Substitutions in a nanobody modelled against a phage protein

The target is a phage protein with the sequence: MKKVIVFFNSESAVVVSVMKSITTIIREYPNGEKAHLQIMSAGFPSLTGDHKIVHVASDRDVTSEEIIAAASKLFK

The starting nanobody, numbered sequentially like the target, is: QVQLVESGGGVVQTGDSLMLSCTVSGHTSGIKVMGWFRQTPRKQREFVAAIDTSSGVEIYGNSVKGRFTVSRDNAKNMVYLRMNSLKPEDTAVYFCAVGSRGILLLYREEFYDYWGQGTQVTVSS

In silico complex, binder last:
């Protein structure tokens, strides 16, 4: 299993667990449309000491600061 | 106007390492992300990796995670791609690109504003 931080529909980020082989998170908007969110790997080489990897998926543009904040809050 | 020039491509053997460089020049003040894509003759352009110029946060595509490392030198406006454990499947033209958007949608090529001409990497078995 791997944990993925999901940014979807302008909601607060959430963490889901999926099998390691999964590459896409499927979500549905309120109007019934489906989104296929590609899972990406985010690395933090100099900000958090060692080179840490988190998994993320998003339907929107997300800044590095948003990823760092979500990782800190949800994995603390 | 922003110009990008890739260098470091070439012919190597399976298992070799190679480092690509991209020099970014011109009006660079709005650039927030620097990234790498690759293109083979029979496939769509594939996202490889990107790095945020401020935070140093890196994003990797699934096919290269663990083997490739993206890095940057902000003082020189350069971005690098260190490629280790190269396979024949890595054979492609590699393009650097830069954009002004946040990092997560930058696996999608339409969010990059400026592109280099590409450098060929060929990995022999």
């Amino acid at each position: 299993m791997k944990k993925v931080i999901v940014f979807f529909n302008s909601e607060s980020a959430v963490v889901v667990s999926v099998m390691k082989s999964i590459t896409t998170i499927i979500r549905e908007y309120p109007n019934g449309e489906k989104a296929h969110l590609q899972i990406m790997s985010a690395g933090f080489p100099s900000l958090t000491g060692d080179h840490k990897i988190v998994h993320v998926a998003s339907d929107r543009d997300v800044t590095s600061e948003e990823i760092i904040a979500a990782a800190s809050k949800l994995f603390k | 106007q922003v110009q990008l020039v890739e260098s470091g491509g070439g012919v190597v053997q399976t298992g070799d390492s190679l480092m690509l460089s991209c020099t970014v020049s011109g009006h660079t003040s709005g650039i927030k992300v620097m990234g790498w894509f690759r293109q083979t003759p029979r496939k769509q352009r594939e996202f490889v990796a990107a790095i945020d110029t401020s935070s140093g946060v890196e994003i990797y595509g699934n096919s290269v995670k663990g083997r490739f490392t993206v890095s940057r030198d902000n003082a020189k406006n350069m971005v690098y791609l260190r490629m280790n454990s190269l396979k024949p499947e890595d054979t492609a033209v590699y393009f650097c690109a830069v954009g002004s958007r946040g990092i997560l949608l930058l696996y999608r090529e339409e969010f990059y504003d400026y592109w280099g001409q590409g450098t060929q990497v060929t990995v022999s078995s």

All structures and effects on binding described here come from calculation, and none has been tested experimentally.

Design 1 carries G102->Y and Y107->F in CDR3, and predicted binding is essentially unchanged from the parent, the best design so far. Y102 lies against target D61 and T63, replacing a backbone hydrogen bond from G102 to D61. F107 keeps the contact with target M40 but loses that with Q38. These exchanges may roughly cancel, and the starting sequence remains the parent.

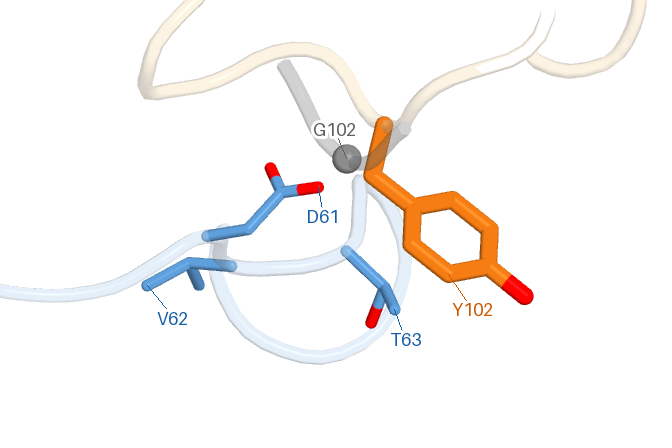
G102->Y near target D61, V62 and T63, with the old side chain in gray, the new one in orange and target residues in blue. Only one of the repeated predictions is pictured each time, with dashes for its possible hydrogen bonds; a bond that most other predictions lack is treated as absent in the text.

Design 2 combines E58->L in CDR2 with G102->P, and the predicted effect is negative. In the parent, binder E58 forms a backbone-to-backbone hydrogen bond with target G43 and also bonds to target H51. Leucine has no polar side-chain group to offer the histidine, which may matter. The complex cannot be modelled reliably, however, and the two substitutions cannot be separated.

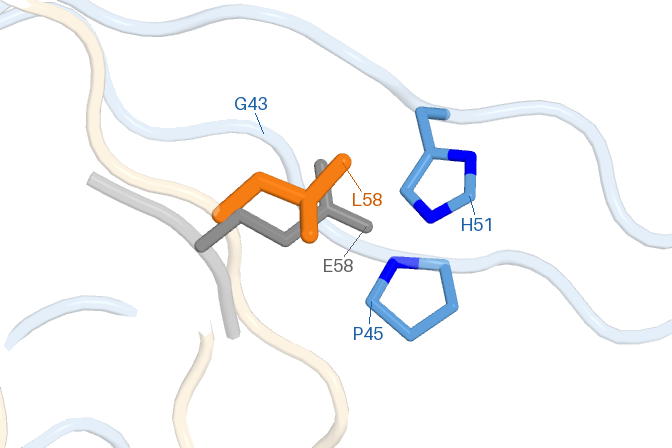
E58->L with target G43, P45 and H51.

Design 3, with E58->D and the CDR3 substitution L104->K, is disfavored by the calculation and has no dependable binding geometry. Aspartate keeps the charge of binder E58 but shortens its reach. Binder L104 rests on a largely nonpolar patch formed by target F7, V56, S58, V62 and I67, where a charged lysine would probably be costly to bury.

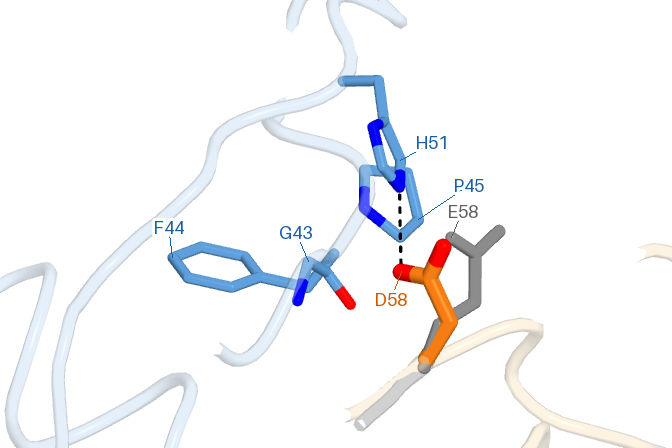
E58->D with target G43, F44, P45 and H51.

In design 4, E58->T and the CDR3 substitution L105->D greatly reduce predicted binding. The placement of the nanobody becomes uncertain, so any explanation rests on the parent. There, binder L105 lies against target R60 and D61, and an aspartate could be repelled by D61. Threonine at binder position 58 may also be too short to reach target H51.

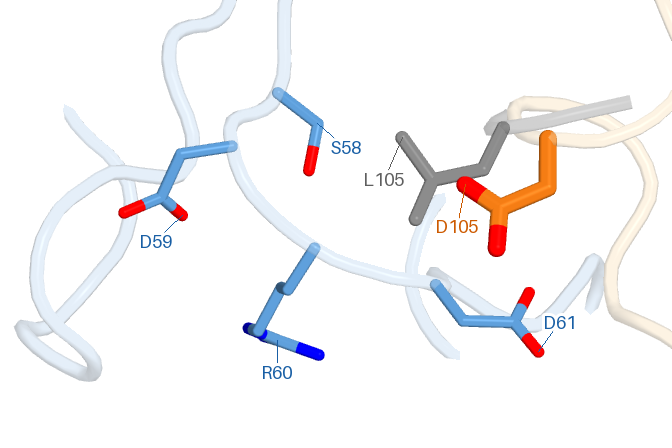
L105->D with target S58, D59, R60 and D61.

Design 5 pairs G102->P with L105->E and is predicted to be harmful, again without a reliable structure. Like the aspartate before it, glutamate replaces a hydrophobic side chain with a negative charge near target D59 and D61. That is a plausible cause, although proline also alters the loop backbone and its share is unknown.

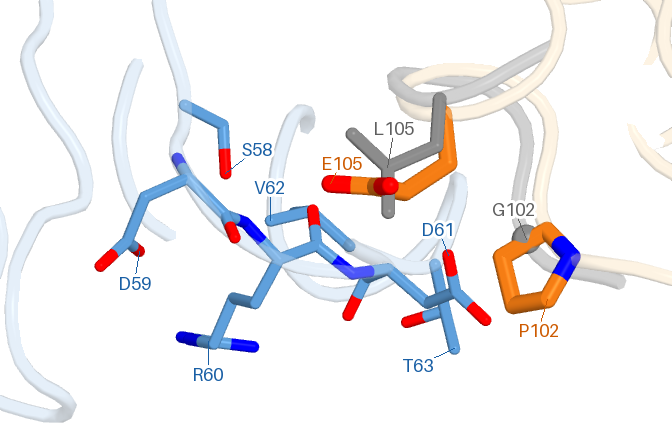
L105->E and G102->P with the target stretch from S58 to T63.

Design 6 introduces S55->T in CDR2 and L106->R in CDR3, and the predicted effect is positive. T55 keeps the serine's hydrogen bond to target S64 and, with its added methyl group, makes contact with S64, E65 and I68 on the target helix. Binder L106 had no stable partner, whereas R106 hydrogen-bonds to the backbone of target D59 and lies along R60 and D61, an acidic loop overall that should suit a positive charge. Binder L104 loses contact with target I67, and binder Y107 with target Q38. Either substitution could account for the gain, and this design becomes the parent.

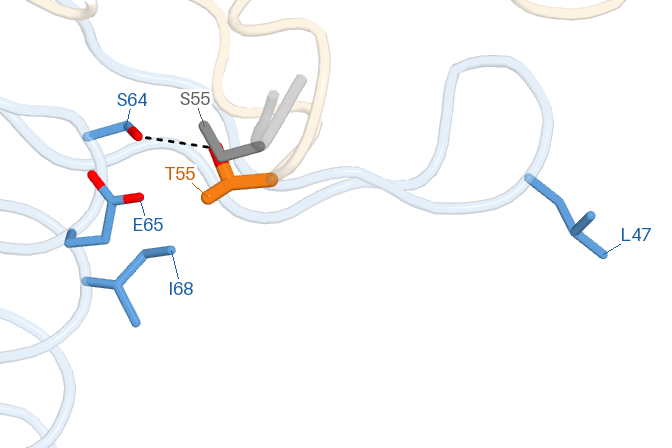
S55->T with target L47, S64, E65 and I68.

Design 7 makes two CDR2 substitutions, D52->Y and E58->L, and is strongly disfavored by the calculation. Binder D52 sits near the like charge of target E65, but it also hydrogen-bonds to target S64, and a bulky tyrosine may not fit in its place. Leucine again removes the carboxylate facing target H51. No trustworthy model of the complex emerges to test either explanation.

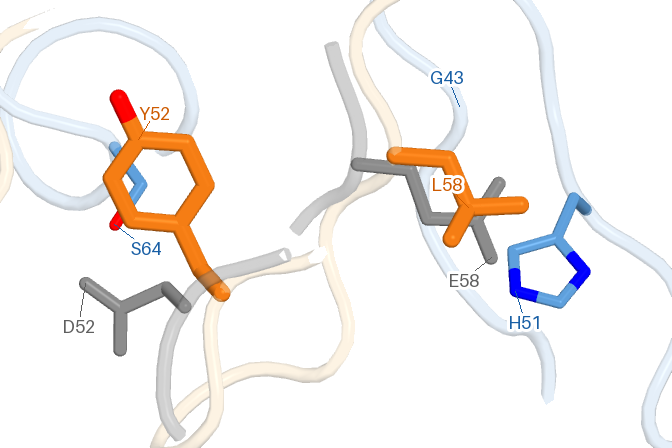
E58->L and D52->Y with target G43, H51 and S64.

With E58->D and the CDR3 substitution F111->Y, design 8 shows a large reduction in predicted binding. Binder D58 retains the hydrogen bonds to target G43 and H51 but loses the glutamate's close packing against them. Y111 only grazes target D61, which F111 contacted. CDR3 also shifts, with binder L104 replacing L105 against target M40. The shorter acid may pull the interface out of its preferred fit, but these modest changes do not clearly explain so large a loss.

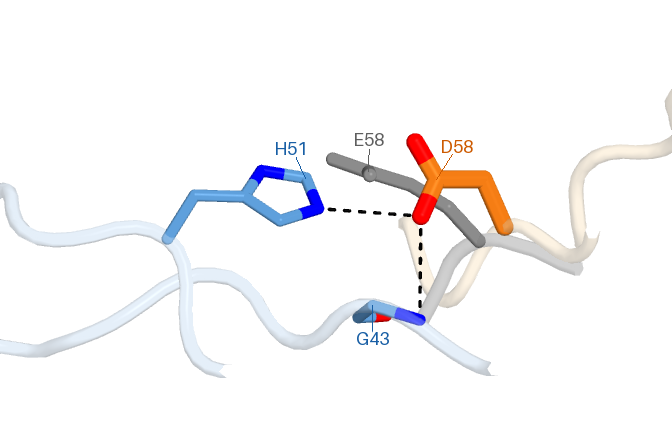
E58->D with target G43 and H51.

Design 9 contains V57->E in CDR2 and Y107->S, and its predicted effect is strongly negative. In the parent, binder V57 nestles against target F44, S64 and I68, while binder Y107 touches target M40. The variant cannot be placed with confidence. A likely difficulty is that glutamate brings a charge into the mostly hydrophobic site between F44 and the helix.

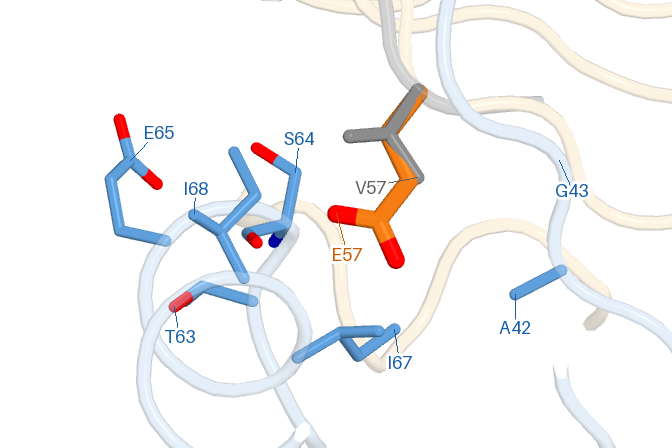
V57->E, with the variant laid onto the parent's pose, near target A42, G43, S64, E65, I67 and I68.

Design 10 changes CDR3 by I103->K and R106->Y, which together are predicted to be very harmful. Binder I103 contacts target D61 in the parent, so a lysine might seem suitable, but the model finds no convincing arrangement for the pair. Tyrosine removes the positive charge with which binder R106 meets the loop from target D59 to D61. A lysine elsewhere in CDR3 apparently does not compensate, and it may be unfavorable itself.

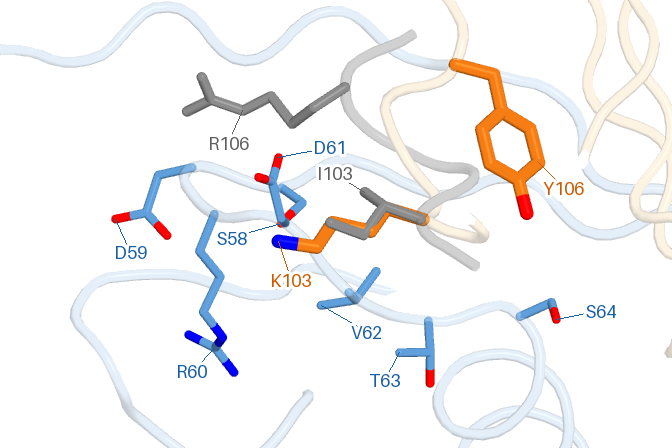
I103->K and R106->Y with the target stretch from S58 to S64.

Predicted binding is reduced in design 11, which carries R106->A and Y107->V. V107 still reaches target M40, but A106 has no lasting contact, giving up the arginine's hold on target D59, R60 and D61. Elsewhere, binder L104 gains contact with target V62 and I67, while binder F47 loses target M40 and binder V57 loses target F44. Removal of the arginine is the most direct explanation, though it is not isolated.

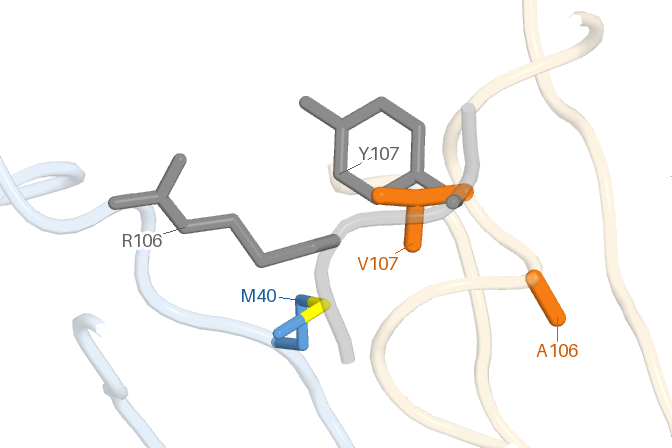
R106->A and Y107->V near target M40, with the old binder laid onto the new pose.

Design 12, with D52->Y and G56->Q in CDR2, is heavily disfavored and yields no reliable complex. Binder G56 only skims target G43 and P45, so glutamine displaces little direct contact. Tyrosine at binder position 52 has now appeared in two large losses, which suggests that the small acid bonded to target S64 is hard to replace with a ring.

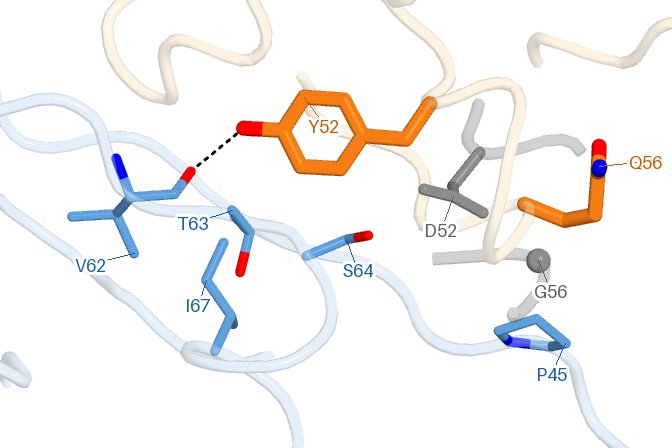
D52->Y and G56->Q with target P45, V62, T63, S64 and I67.

Design 13 combines G56->H with Y107->Q, and predicted binding is improved. H56 settles against target P45, giving the proline ring a flat partner that glycine could not provide. Q107 gives up the contact with target M40 and finds no consistent replacement, so an aromatic residue appears dispensable there. Binder R108 also gains a salt bridge to target D61. Both substitutions are carried forward in the new parent.

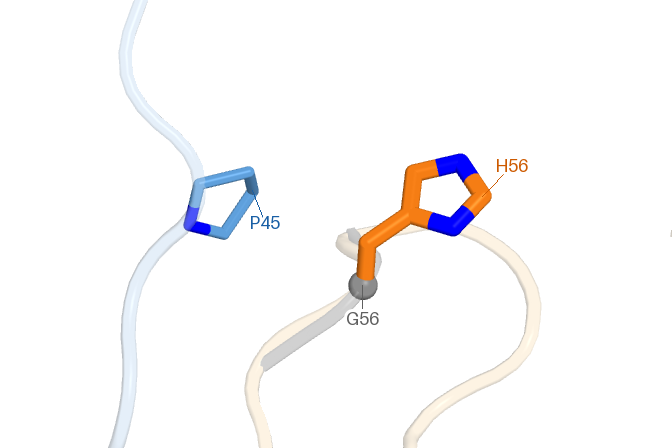
G56->H with target P45.

Design 14 enlarges two CDR2 side chains through D52->E and V57->I, with a negative predicted effect. E52 still hydrogen-bonds to target S64 but no longer fits closely against it. I57 keeps target F44 and S64 while exchanging I68 for I67. Neighboring binder T55 loses its hydrogen bond and packing with target S64, and binder F47 loses target M40. Even conservative additions seem to crowd this part of the interface.

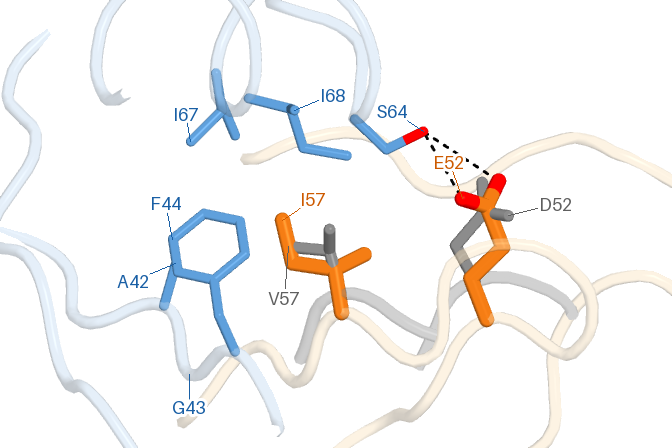
V57->I and D52->E with target A42, G43, F44, S64, I67 and I68.

The calculation disfavors design 15, which carries I103->V and R106->L. V103 preserves the contact with target D61. L106 touches target S58, but its side chain cannot replace the arginine's hydrogen bond to the backbone of target D59. Since the contacts change mainly at binder position 106, the loss of arginine is the likelier cause.

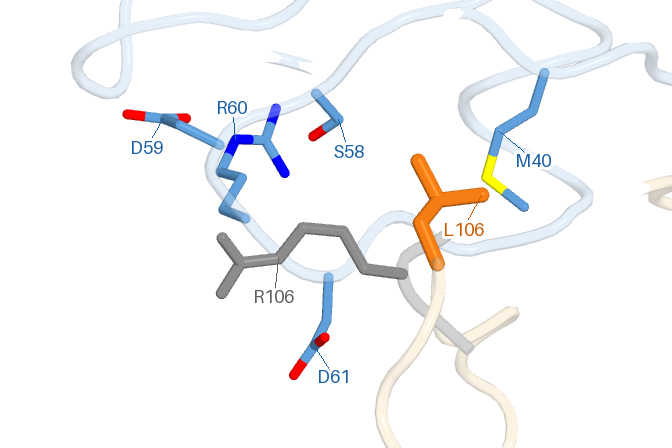
R106->L with target M40, S58, D59, R60 and D61.

Design 16 restores two starting residues through H56->G and R106->L, and predicted binding is sharply reduced. G56 hardly reaches target P45, and L106 makes no persistent contact. Binder I103 also loses target D61, and binder L104 loses its backbone bond to target V62 and its contact with S64. The drop exceeds that of design 15, which shares R106->L. This suggests that binder H56 contributes, although the designs also differ at position 103.

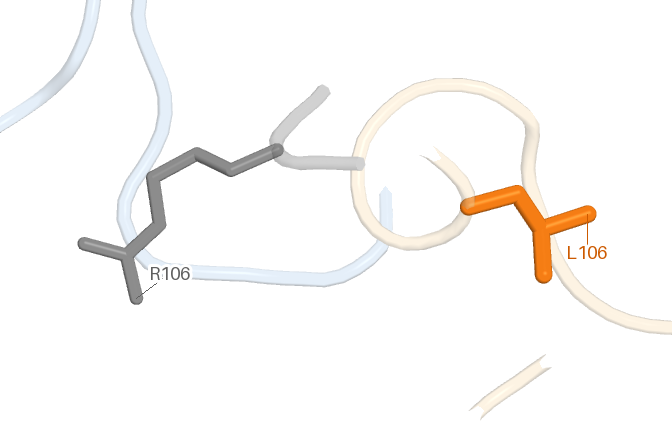
R106->L, with the old binder laid onto the new pose and no target residue close enough to be drawn.

In design 17, I59->R in CDR2 and L104->A are predicted to be highly harmful. Binder R59 keeps the contacts with target M40 and A42 and bonds to the backbone of S41, but framework residue Y60 of the binder loses its own backbone bond to S41. A104 makes only glancing contact, whereas L104 lay against target S64 and I67 and bonded to the backbone of V62. Binder I103 and R106 gain hydrogen bonds to the target backbone, but these apparently cannot offset the lost leucine packing and disturbed strand pairing.

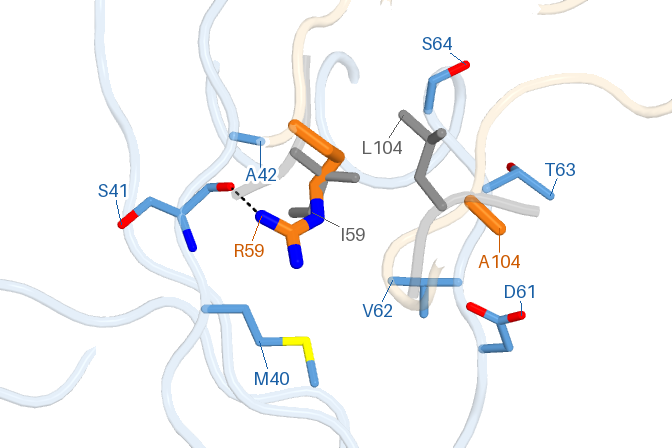
I59->R and L104->A with target M40, S41, A42, D61, V62, T63 and S64.

Design 18 carries L105->D and R106->A, and the predicted effect is strongly negative, with no well-defined complex. In this parent, binder L105 covers target F7, M40, V56, S58, V62 and I67, largely the patch that L104 occupied at the start, and bonds to the backbone of V62. Aspartate would put a charge on that nonpolar surface, while alanine removes the arginine's bond to target D59. Both probably contribute.

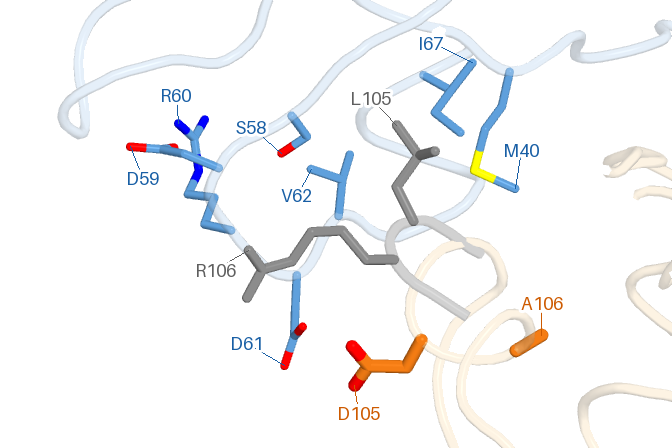
L105->D and R106->A, with the variant laid onto the parent's pose, near target M40, S58, D59, R60, D61, V62 and I67.

Design 19 pairs G102->P with F111->Y and is predicted to be helpful. Y111 keeps the ring contact with target D61 and adds a hydrogen bond, as its hydroxyl allows. Binder R106 takes over from R108 in forming a salt bridge to D61. P102, like the glycine, only brushes target T63 and S64, so any benefit from it may come from stiffening CDR3. Both substitutions appeared earlier in disfavored designs, which suggests that those losses arose from the accompanying substitutions or depended on the parent. Both are retained.

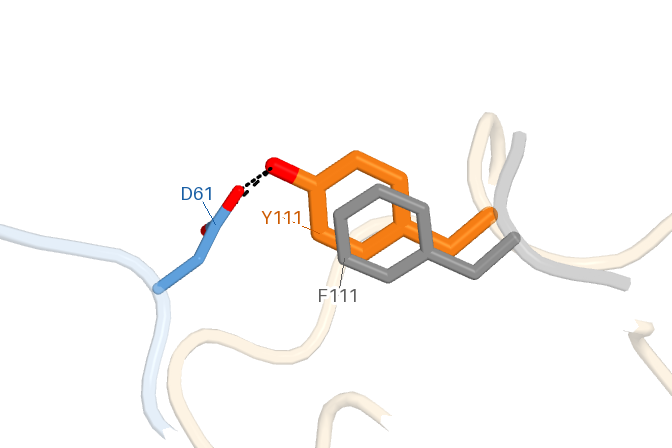
F111->Y with target D61.

Design 19 is the best overall, with a confidently modelled interface and predicted binding greatly improved over the start. It carries S55->T, G56->H, G102->P, L106->R, Y107->Q and F111->Y.

Its sequence is: QVQLVESGGGVVQTGDSLMLSCTVSGHTSGIKVMGWFRQTPRKQREFVAAIDTSTHVEIYGNSVKGRFTVSRDNAKNMVYLRMNSLKPEDTAVYFCAVGSRPILLRQREEYYDYWGQGTQVTVSS

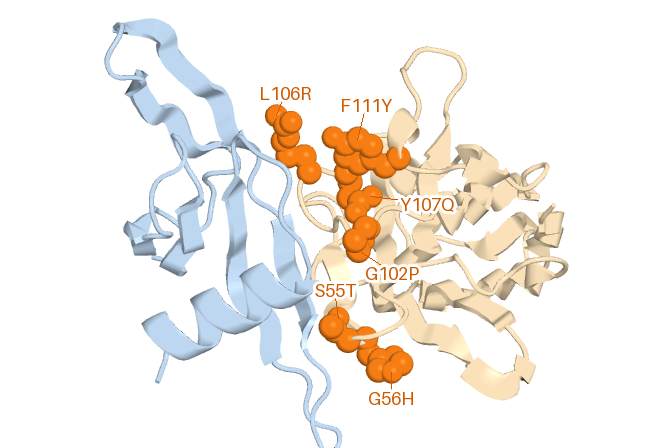
The whole final complex, with the target in pale blue, the binder in pale orange and the side chains that differ from the start as orange spheres.

The predictions favor a binder that pairs its backbone with the target strand at S41 and G43, through Y60 and E58, and keeps a full-length glutamate at 58 facing target H51. Around the target helix and F44, they favor compact binder side chains: aspartate at 52 and threonine at 55 to bond with S64, and valine at 57 for hydrophobic contact. A histidine at binder position 56 covers target P45, while binder F47 and I59 cover target M40.

In CDR3, the predictions favor leucines at 104 and 105, which bond to the backbone of target V62 and together cover the nonpolar surface around F7, V56 and I67. The acidic target loop from D59 to D61 is best met by arginine at binder position 106 and a hydrogen-bonding ring at 111, while position 107 needs no direct contact. Because substitutions were always made in pairs, these individual preferences are inferences. The calculations argue against charges at binder positions 57, 104 and 105, larger residues at 52, a shrunken side chain at 104, and the replacement of E58 or R106.